# A minibinder against a Micrarchaeota Toprim domain

This site asks one small protein to handle several kinds of chemistry at once. Lysine and arginine side chains project from a helix, while beside them lie nonpolar strand residues and loops with exposed backbone. A binder has to displace water from this mixed surface without leaving charged or polar groups stranded.

The target is a Toprim domain-containing protein from an unclassified Candidatus Micrarchaeota archaeon, and the binder has 64 residues. All structures here are computed, and every change in binding is a prediction rather than a measurement.

Target sequence: MLSDKLLRKKKEIDKVFHALDSTLVLVEGKRDRAALRDAGVTAPVVLCGGRKAERVAEEAQSLGLPATLLFDWDDEGERKTGEYSELMKADVRLRKKMKRLLGLRTVEELGFRLSELEKKVNENNGKNLHRHGKVPGEGELRDRRHRREA

Starting binder: MRYRSGNRRDFRRRIENIQRYPPEARRAAIQLMIEELEDEISEGDNPEDKEILKKYLKIAKALL

In silico complex, binder last:
């Protein structure tokens, strides 16, 4: 049902982020790189903004890692994706999956979309536990709503 | 998947991952990490965060 689809979506997204870490990721700028780091991506990142695409593509290919293009999903980002695809061998499947799974318009909104998904997943799990596993005491000994962040 | 907290402290994991790359890719990946650390130090507001970043910058440069 909806909860099963939500969990499958989360699992598929986790696979996408795991796959990113095995590549060199090309993004527009520093805010995009920061958004990826906030999402837990550890891949090396090349910043493309304000640089000649031919030079960036040459440098990226010299690293010997599979490359992933991750520009925004607007007209300019689509143009850059096409430009770099002509200049180098690069993966665009992960970019496409991220759009499909998260509805992204920009790389910078990644944290917001991931937080929305985690919130929905946690709410669904809470409902299931509340309906099936109402065991007084275990889940209620520690009120997570009242805790200071760790 | 990780959320915001721990971003700056993930440099150990990033260094570990780089060391698994082919030798020719490691130096370039370390240079990219150095650039990122320098950007973060230059643009950051928090002196305590900057000191942590400067520590990792020193470590990354030593790996070159």
């Amino acid at each position: 049902m909806l909860s099963d689809k939500l969990l499958r979506k989360k699992k598929e997204i986790d696979k996408v982020f795991h796959a990113l870490d095995s590549t060199l990721v090309l993004v527009e700028g520093k805010r995009d790189r920061a958004a990826l780091r906030d999402a837990g991506v550890t891949a090396p990142v090349v910043l493309c903004g304000g640089r000649k695409a031919e030079r960036v593509a040459e440098e990226a290919q010299s690293l010997g890692l599979p490359a992933t293009l991750l520009f925004d999903w607007d007209d300019e980002g689509e143009r850059k994706t096409g430009e770099y695809s002509e200049l180098m061998k690069a993966d665009v499947r992960l970019r496409k999956k991220m759009k499909r799974l998260l509805g992204l318009r920009t790389v910078e909104e990644l944290g917001f979309r991931l937080s929305e998904l985690e919130k929905k997943v946690n709410e669904n799990n809470g409902k299931n536990l509340h309906r099936h596993g109402k065991v007084p005491g275990e889940g209620e000994l520690r009120d997570r709503r009242h805790r200071r962040e760790a | 998947m990780r959320y915001r907290s721990g971003n700056r402290r993930d440099f150990r994991r990033r260094i570990e991952n780089i060391q698994r790359y082919p030798p020719e890719a490691r130096r370039a990946a370390i240079q990219l990490m150095i650039e990122e650390l320098e950007d973060e130090i230059s643009e950051g507001d928090n002196p305590e965060d900057k000191e942590i970043l400067k520590k990792y910058l020193k470590i990354a440069k030593a790996l070159l």

The binder's first helix lies against target Arg37 and Thr42, and the loop that follows reaches Pro44 and Leu65. Its second helix runs over target Leu63, Leu65, Pro44 and Val46, then presents acidic side chains to Lys30, Arg33 and Arg37. Each mutant is compared with the parent sequence, meaning the most favorable design up to that point.

## The second helix and the loop before it

Glutamine in place of Glu36, on the binder's second helix, is expected to reduce affinity sharply. The glutamate lies against target Arg33 and forms a salt bridge with Arg37, whereas the mutant cannot be placed on the target with confidence. Glutamine has nearly the same shape, so the missing charge is the likely cause. Glu36 stays.

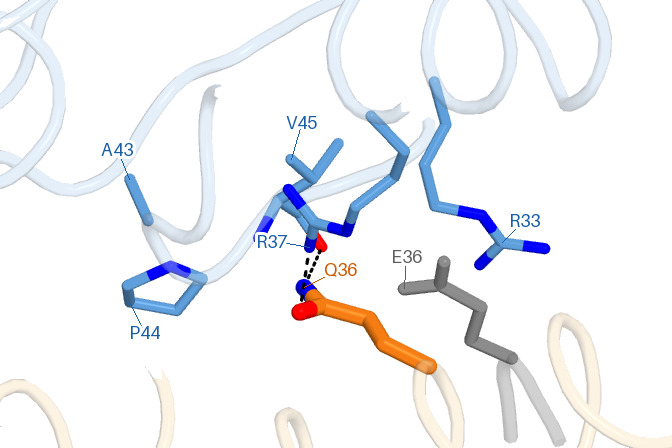
Glutamine in place of Glu36 near target Arg33 and Arg37, with the old side chain gray, the new one orange and target residues blue. Dashes in these pictures mark polar contacts in a single prediction; the text goes by what most predictions agree on, which may be fewer bonds.

With arginine in place of Tyr21 in the binder's loop, predicted binding is improved. Tyrosine rests against target Pro44 and Leu65. Arginine keeps Pro44, touches Ser22 and hydrogen-bonds to the backbone of Asp21, Ser22 and Thr23, plausibly because its long, flexible side chain can bring donors to exposed carbonyls. The binder moves a little, and its Asn17 settles against target Thr42. This mutant becomes the parent sequence.

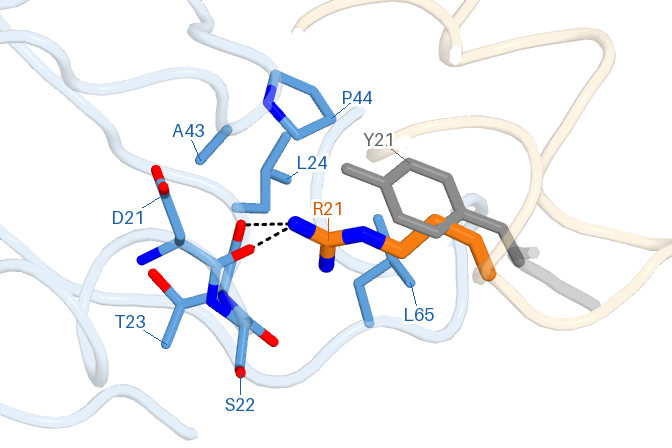
Arginine in place of Tyr21, with target Asp21, Ser22, Thr23, Pro44 and Leu65.

On this new background, glutamine in place of Glu36 again greatly reduces predicted binding. The glutamate now bridges to both Arg33 and Arg37 of the target, and without it there is no reliable model of the complex. The new loop contacts evidently cannot make up for the loss.

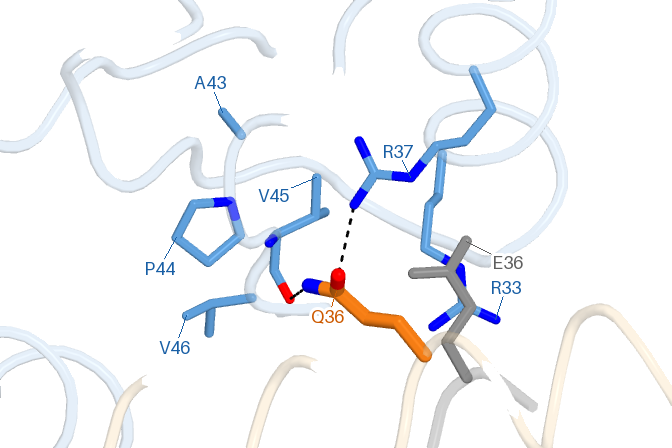
Glutamine in place of Glu36, beside target Arg33, Arg37 and Val45.

Serine in place of Glu36 is also expected to reduce affinity severely. Its short, neutral side chain has neither the reach nor the charge to pair with target Arg33 and Arg37 as glutamate does, and the binder's position becomes uncertain. The parent sequence keeps Glu36.

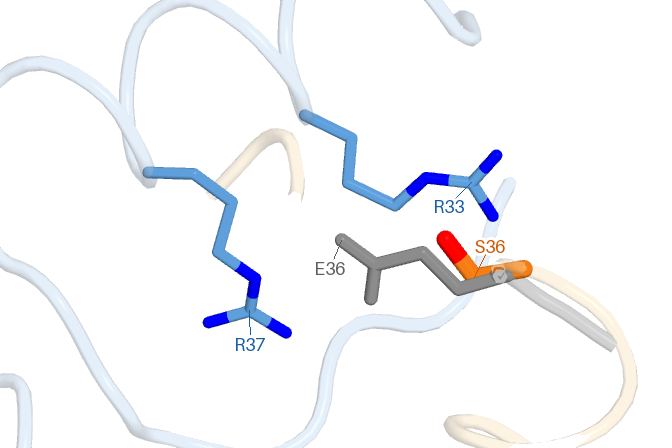
Serine in place of Glu36, laid onto the earlier design's pose beside target Arg33 and Arg37.

## The amino-terminal region and the basic patch

Leucine in place of Gly6, together with leucine in place of Arg14, gives a large drop in predicted binding. Both sit in the binder's first helix. Gly6 only grazes target Arg37, Asp38 and Gly40, and Leu6 finds no lasting partner. Arg14 lies against target Thr42 and Arg37, despite sharing the latter's charge, while Leu14 retains only Thr42. The binder adopts a different orientation, but neither change can be blamed individually, and both are dropped.

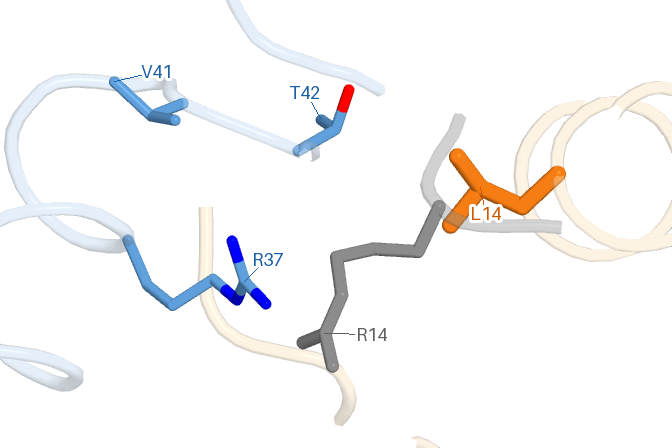
Leucine in place of Arg14, with target Arg37, Val41 and Thr42.

The next mutant has asparagine in place of Met1 and serine in place of Asp39, and its predicted binding is much reduced. Binder Met1 merely brushes target Asp14, whereas Asp39, on the second helix, forms salt bridges with target Lys30 and Arg33. No dependable arrangement emerges for the mutant. Losing the carboxylate is the more plausible cause, although the pairing leaves that unproven. Neither change is kept.

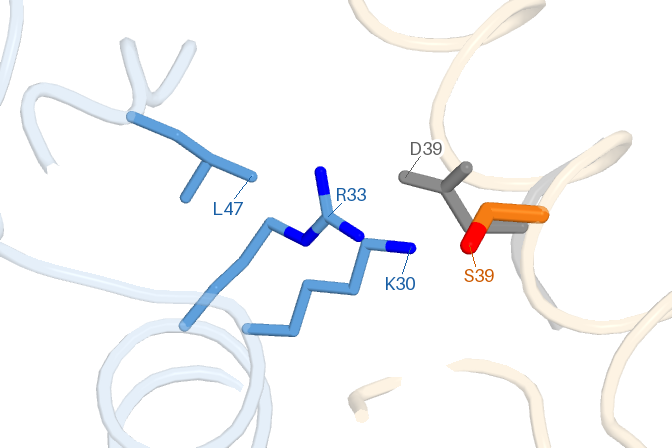
Serine in place of Asp39, laid onto the earlier design's pose near target Lys30, Arg33 and Leu47.

Glutamate in place of Gly6, combined with isoleucine in place of Arg14, is expected to enhance affinity. Ile14 preserves the contacts with target Arg37 and Thr42 while removing a positive charge from beside Arg37. Glu6 has no persistent partner, and the binder adjusts its position. Relief of repulsion may help, but it cannot be the whole story, since the double leucine mutant removes the same charge. Continued packing against Arg37, or the acid at position 6, could make the difference. Both changes enter the parent sequence.

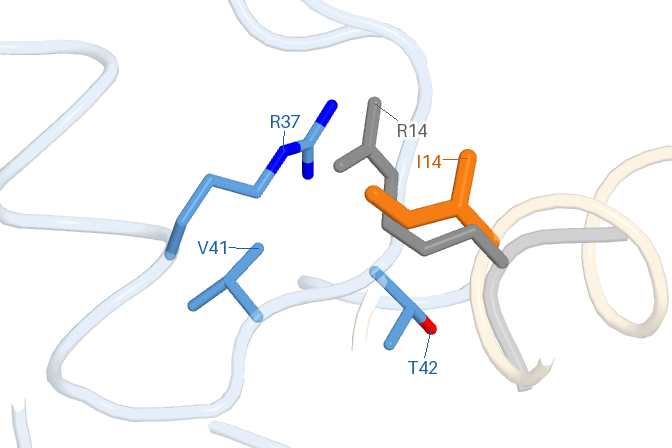
Isoleucine in place of Arg14, with target Arg37, Val41 and Thr42.

## The loop at Pro44 and the binder's periphery

Predicted binding is essentially unchanged by leucine in place of Met1 plus phenylalanine in place of Arg21. Neither residue at the binder's amino terminus engages the target consistently. Phe21 gives up the hydrogen bonds to the target backbone but, with some movement of the binder, covers Ser22, Pro44 and Leu65. Nonpolar contact may compensate for the polar interactions lost. The parent sequence stands.

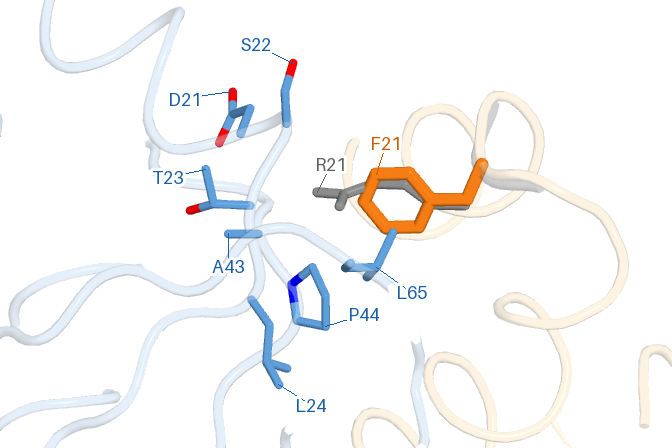
Phenylalanine in place of Arg21, among target Asp21, Ser22, Thr23, Pro44 and Leu65.

Taken alone, leucine in place of Met1 makes no appreciable difference to predicted binding. The binder sits somewhat differently, but one nonpolar side chain without a stable target contact has simply replaced another. Met1 is retained.

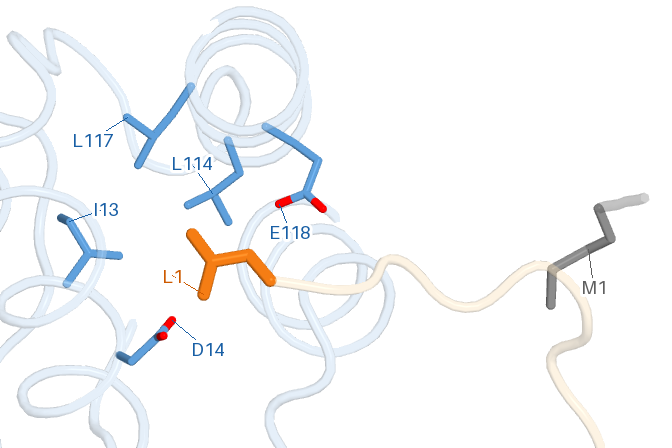
Leucine in place of Met1, with the old binder laid onto the new pose and target Ile13, Asp14, Leu114, Leu117 and Glu118 drawn.

Valine in place of Ile52 likewise leaves expected affinity about where it was. This position, in the binder's third helix, is off the interface with either residue. Shortening the side chain is accompanied by some repositioning of the binder, and the change is not adopted.

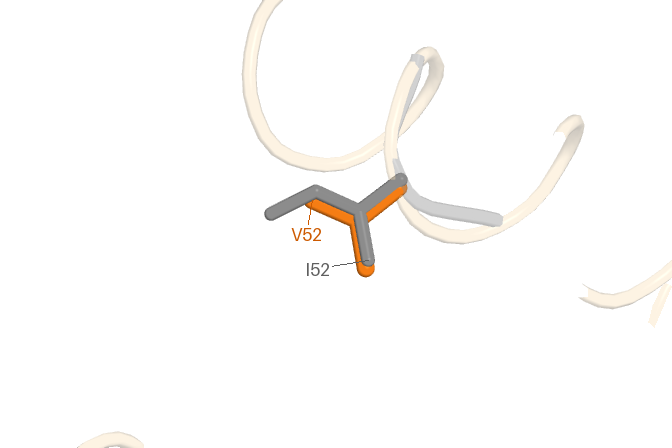
Valine in place of Ile52, with no target residue close enough to be drawn.

With leucine in place of Arg21, predicted binding is about the same. Arginine's backbone hydrogen bonds and its contacts with target Ser22 and Pro44 disappear, as does the hydrogen bond from binder Asn17 to target Thr42. In the adjusted complex, Leu21 and the binder's neighboring Pro22 both lean on target Leu65. This looks like another even trade of polar for nonpolar contact, and Arg21 remains.

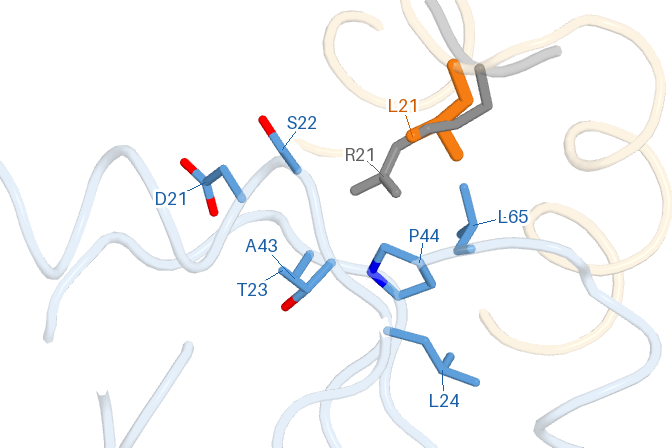
Leucine in place of Arg21, near target Ser22, Pro44 and Leu65.

Restoring tyrosine in place of Arg21 is expected to reduce affinity. The binder shifts and the ring returns to target Pro44 and Leu65, with none of arginine's bonds to the backbone. Losing those bonds is not a sufficient explanation, because phenylalanine and leucine do without them. Perhaps tyrosine's hydroxyl is poorly accommodated, though the contacts do not establish this. The parent sequence keeps arginine.

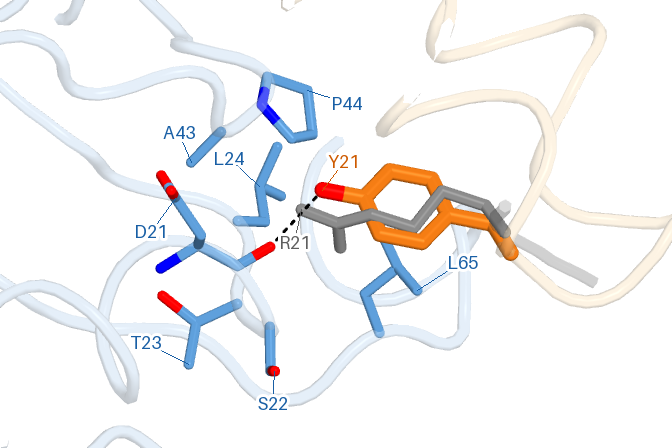
Tyrosine in place of Arg21, near target Asp21, Ser22, Thr23, Pro44 and Leu65.

Phenylalanine in place of Arg21, now as a single change, leaves predicted binding effectively unchanged. The binder again resettles, with the ring against target Ser22, Pro44 and Leu65 and the backbone hydrogen bonds gone. Phenylalanine thus appears to match arginine without help from Leu1, and it differs from tyrosine only by that hydroxyl. With no gain, it is not carried forward.

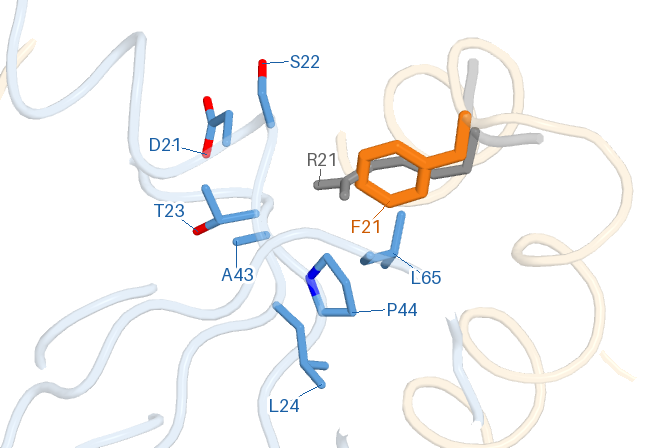
Phenylalanine alone in place of Arg21, beside target Ser22, Pro44 and Leu65.

## Opposite Arg33 and Arg37

Arginine in place of Glu36 brings a steep fall in expected affinity. The binder's glutamate lies against target Arg33 and Arg37 and forms salt bridges with them. Reversing its charge would crowd positive groups together, and the mutant has no well-defined position on the target. Since the neutral replacements also fare badly, lost attraction may be explanation enough. Glu36 is kept.

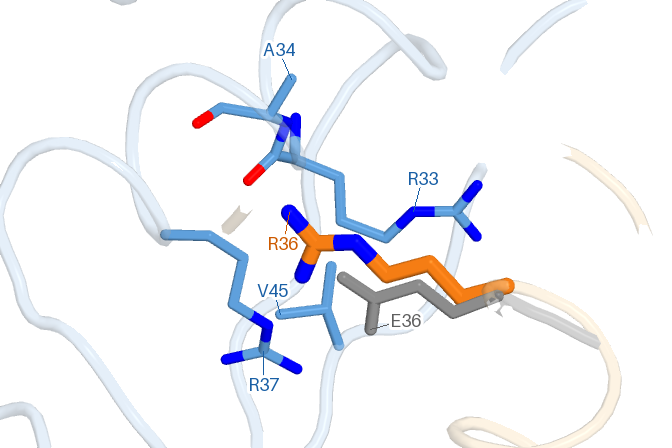
Arginine in place of Glu36, laid onto the earlier design's pose near target Arg33, Ala34, Arg37 and Val45.

For glutamate in place of Arg21 together with leucine in place of Glu36, predicted binding is greatly reduced. Glutamate cannot donate arginine's hydrogen bonds to the backbone of target Asp21, Ser22 and Thr23, and leucine cannot form salt bridges with Arg33 and Arg37. The complex is no longer modelled with confidence. Losing Glu36 could account for all of this, so the mutant says little about an acid at position 21. Both changes are discarded.

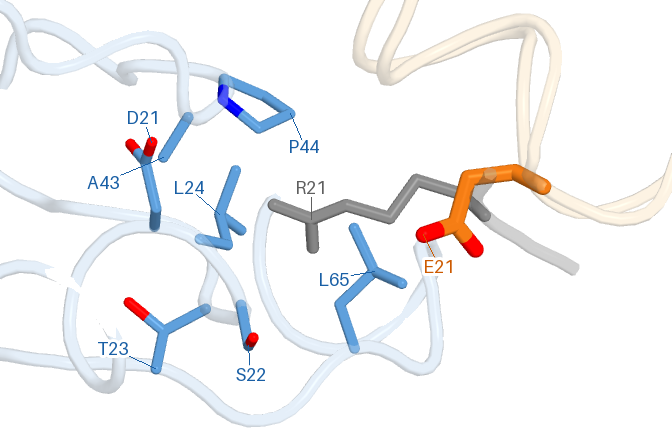
Glutamate in place of Arg21, laid onto the earlier design's pose near target Asp21, Ser22, Thr23 and Pro44.

## The margins of the interface

Glycine in place of Asp10 and lysine in place of Glu24 together leave predicted binding much as before. These positions, in the binder's first and second helices respectively, have no sustained contact with the target before or after, although the binder moves somewhat. Removing these acids is tolerated, which suggests that the placement of a charge matters more than the binder's net charge. The parent sequence is unaltered.

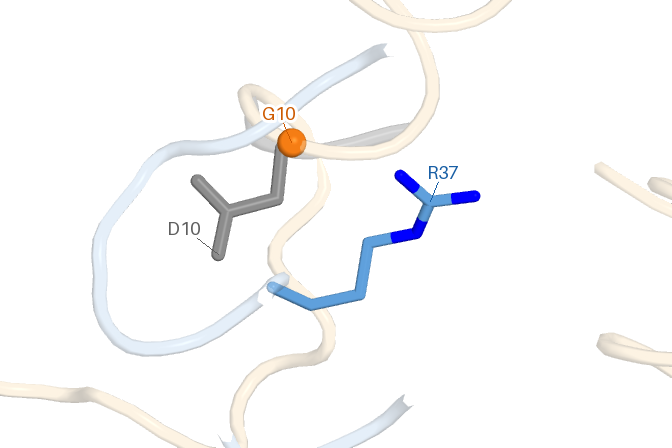
Glycine in place of Asp10, with target Arg37.

Methionine in place of Glu6 is expected to reduce affinity. Neither side chain holds a target contact, yet the interface rearranges. Binder Met1 makes a main-chain hydrogen bond with target Arg37, and binder Arg2 touches Ala34 and forms a salt bridge with Asp38. Meanwhile, binder Ile14 leaves target Arg37, and binder Asn17 loses its packing against Thr42 and its hydrogen bond to the Asp21 backbone. Glu6 may therefore act indirectly, by influencing how the first helix sits, and it stays.

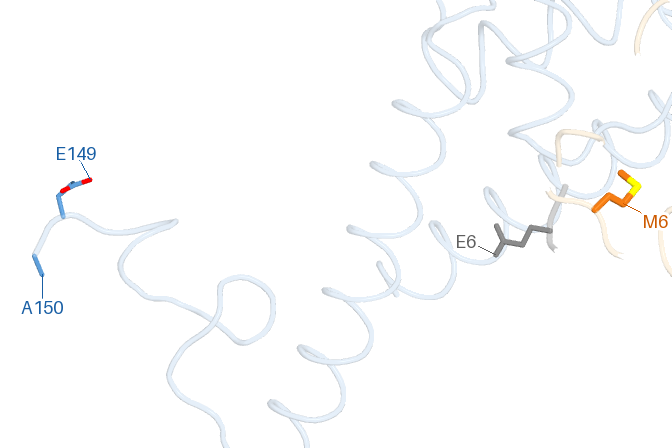
Methionine in place of Glu6, with target Glu149 and Ala150.

With threonine in place of Arg2 and valine in place of Asn7, predicted binding shows no real change. Neither the binder's terminal segment at position 2 nor its first helix at position 7 keeps hold of the target, with the old residues or the new. That probably explains the indifference, and the changes are not kept.

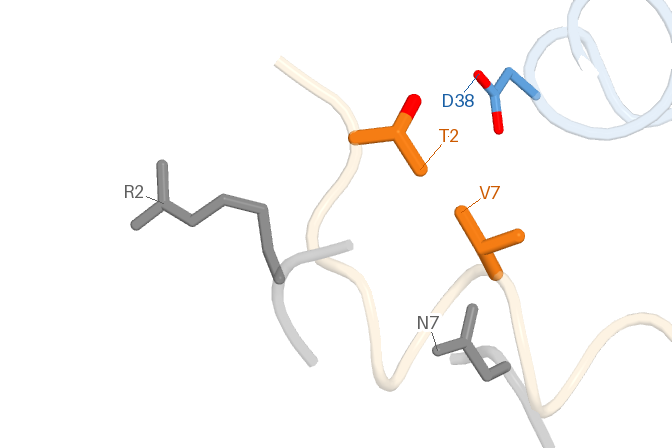
Threonine in place of Arg2 and valine in place of Asn7, with the old binder laid onto the new pose near target Asp38.

## The whole interface

The best design overall has glutamate in place of Gly6, isoleucine in place of Arg14 and arginine in place of Tyr21. Its interface is modelled with confidence, and its predicted binding is greatly improved over the start.

Final binder: MRYRSENRRDFRRIIENIQRRPPEARRAAIQLMIEELEDEISEGDNPEDKEILKKYLKIAKALL

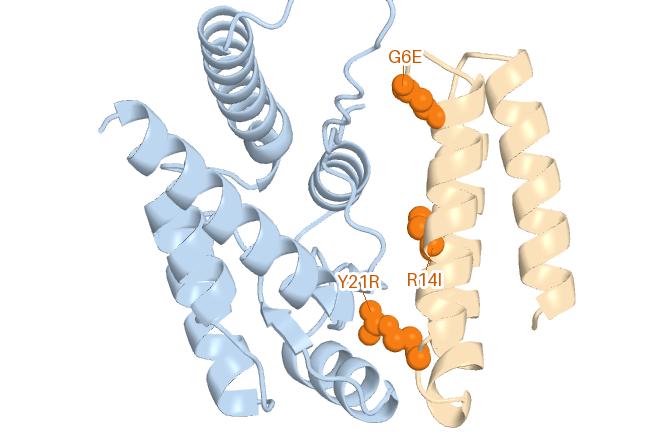
The whole final complex, with the target pale blue, the binder pale orange and the side chains that differ from the start as orange spheres.

Above all, the predictions favor acids on the binder's second helix facing the target's basic patch. Glu36 pairs with target Arg33 and Arg37, and every neutral or positive replacement tried is strongly disfavored. Asp39 pairs with Lys30 and Arg33 and probably matters too, while Glu43 also reaches Lys30. Along the same helix, the nonpolar Ala25, Ala28, Ala29 and Leu32 meet target Leu65, Leu63, Pro44 and Val46 respectively, though these positions and Glu43 are untested.

On the first helix, the predictions favor Ile14 against target Arg37 and Thr42 in combination with Glu6, with the unvaried Arg13 and Asn17 adding hydrogen bonds around Gly40, Thr42 and Asp21. Binder position 21 accepts either arginine bonded to the target backbone or a purely nonpolar phenylalanine or leucine near Leu65. The changes to avoid, on these predictions, are tyrosine at 21, methionine at 6, leucines at 6 and 14 together and, most of all, any loss of the negative charge at 36.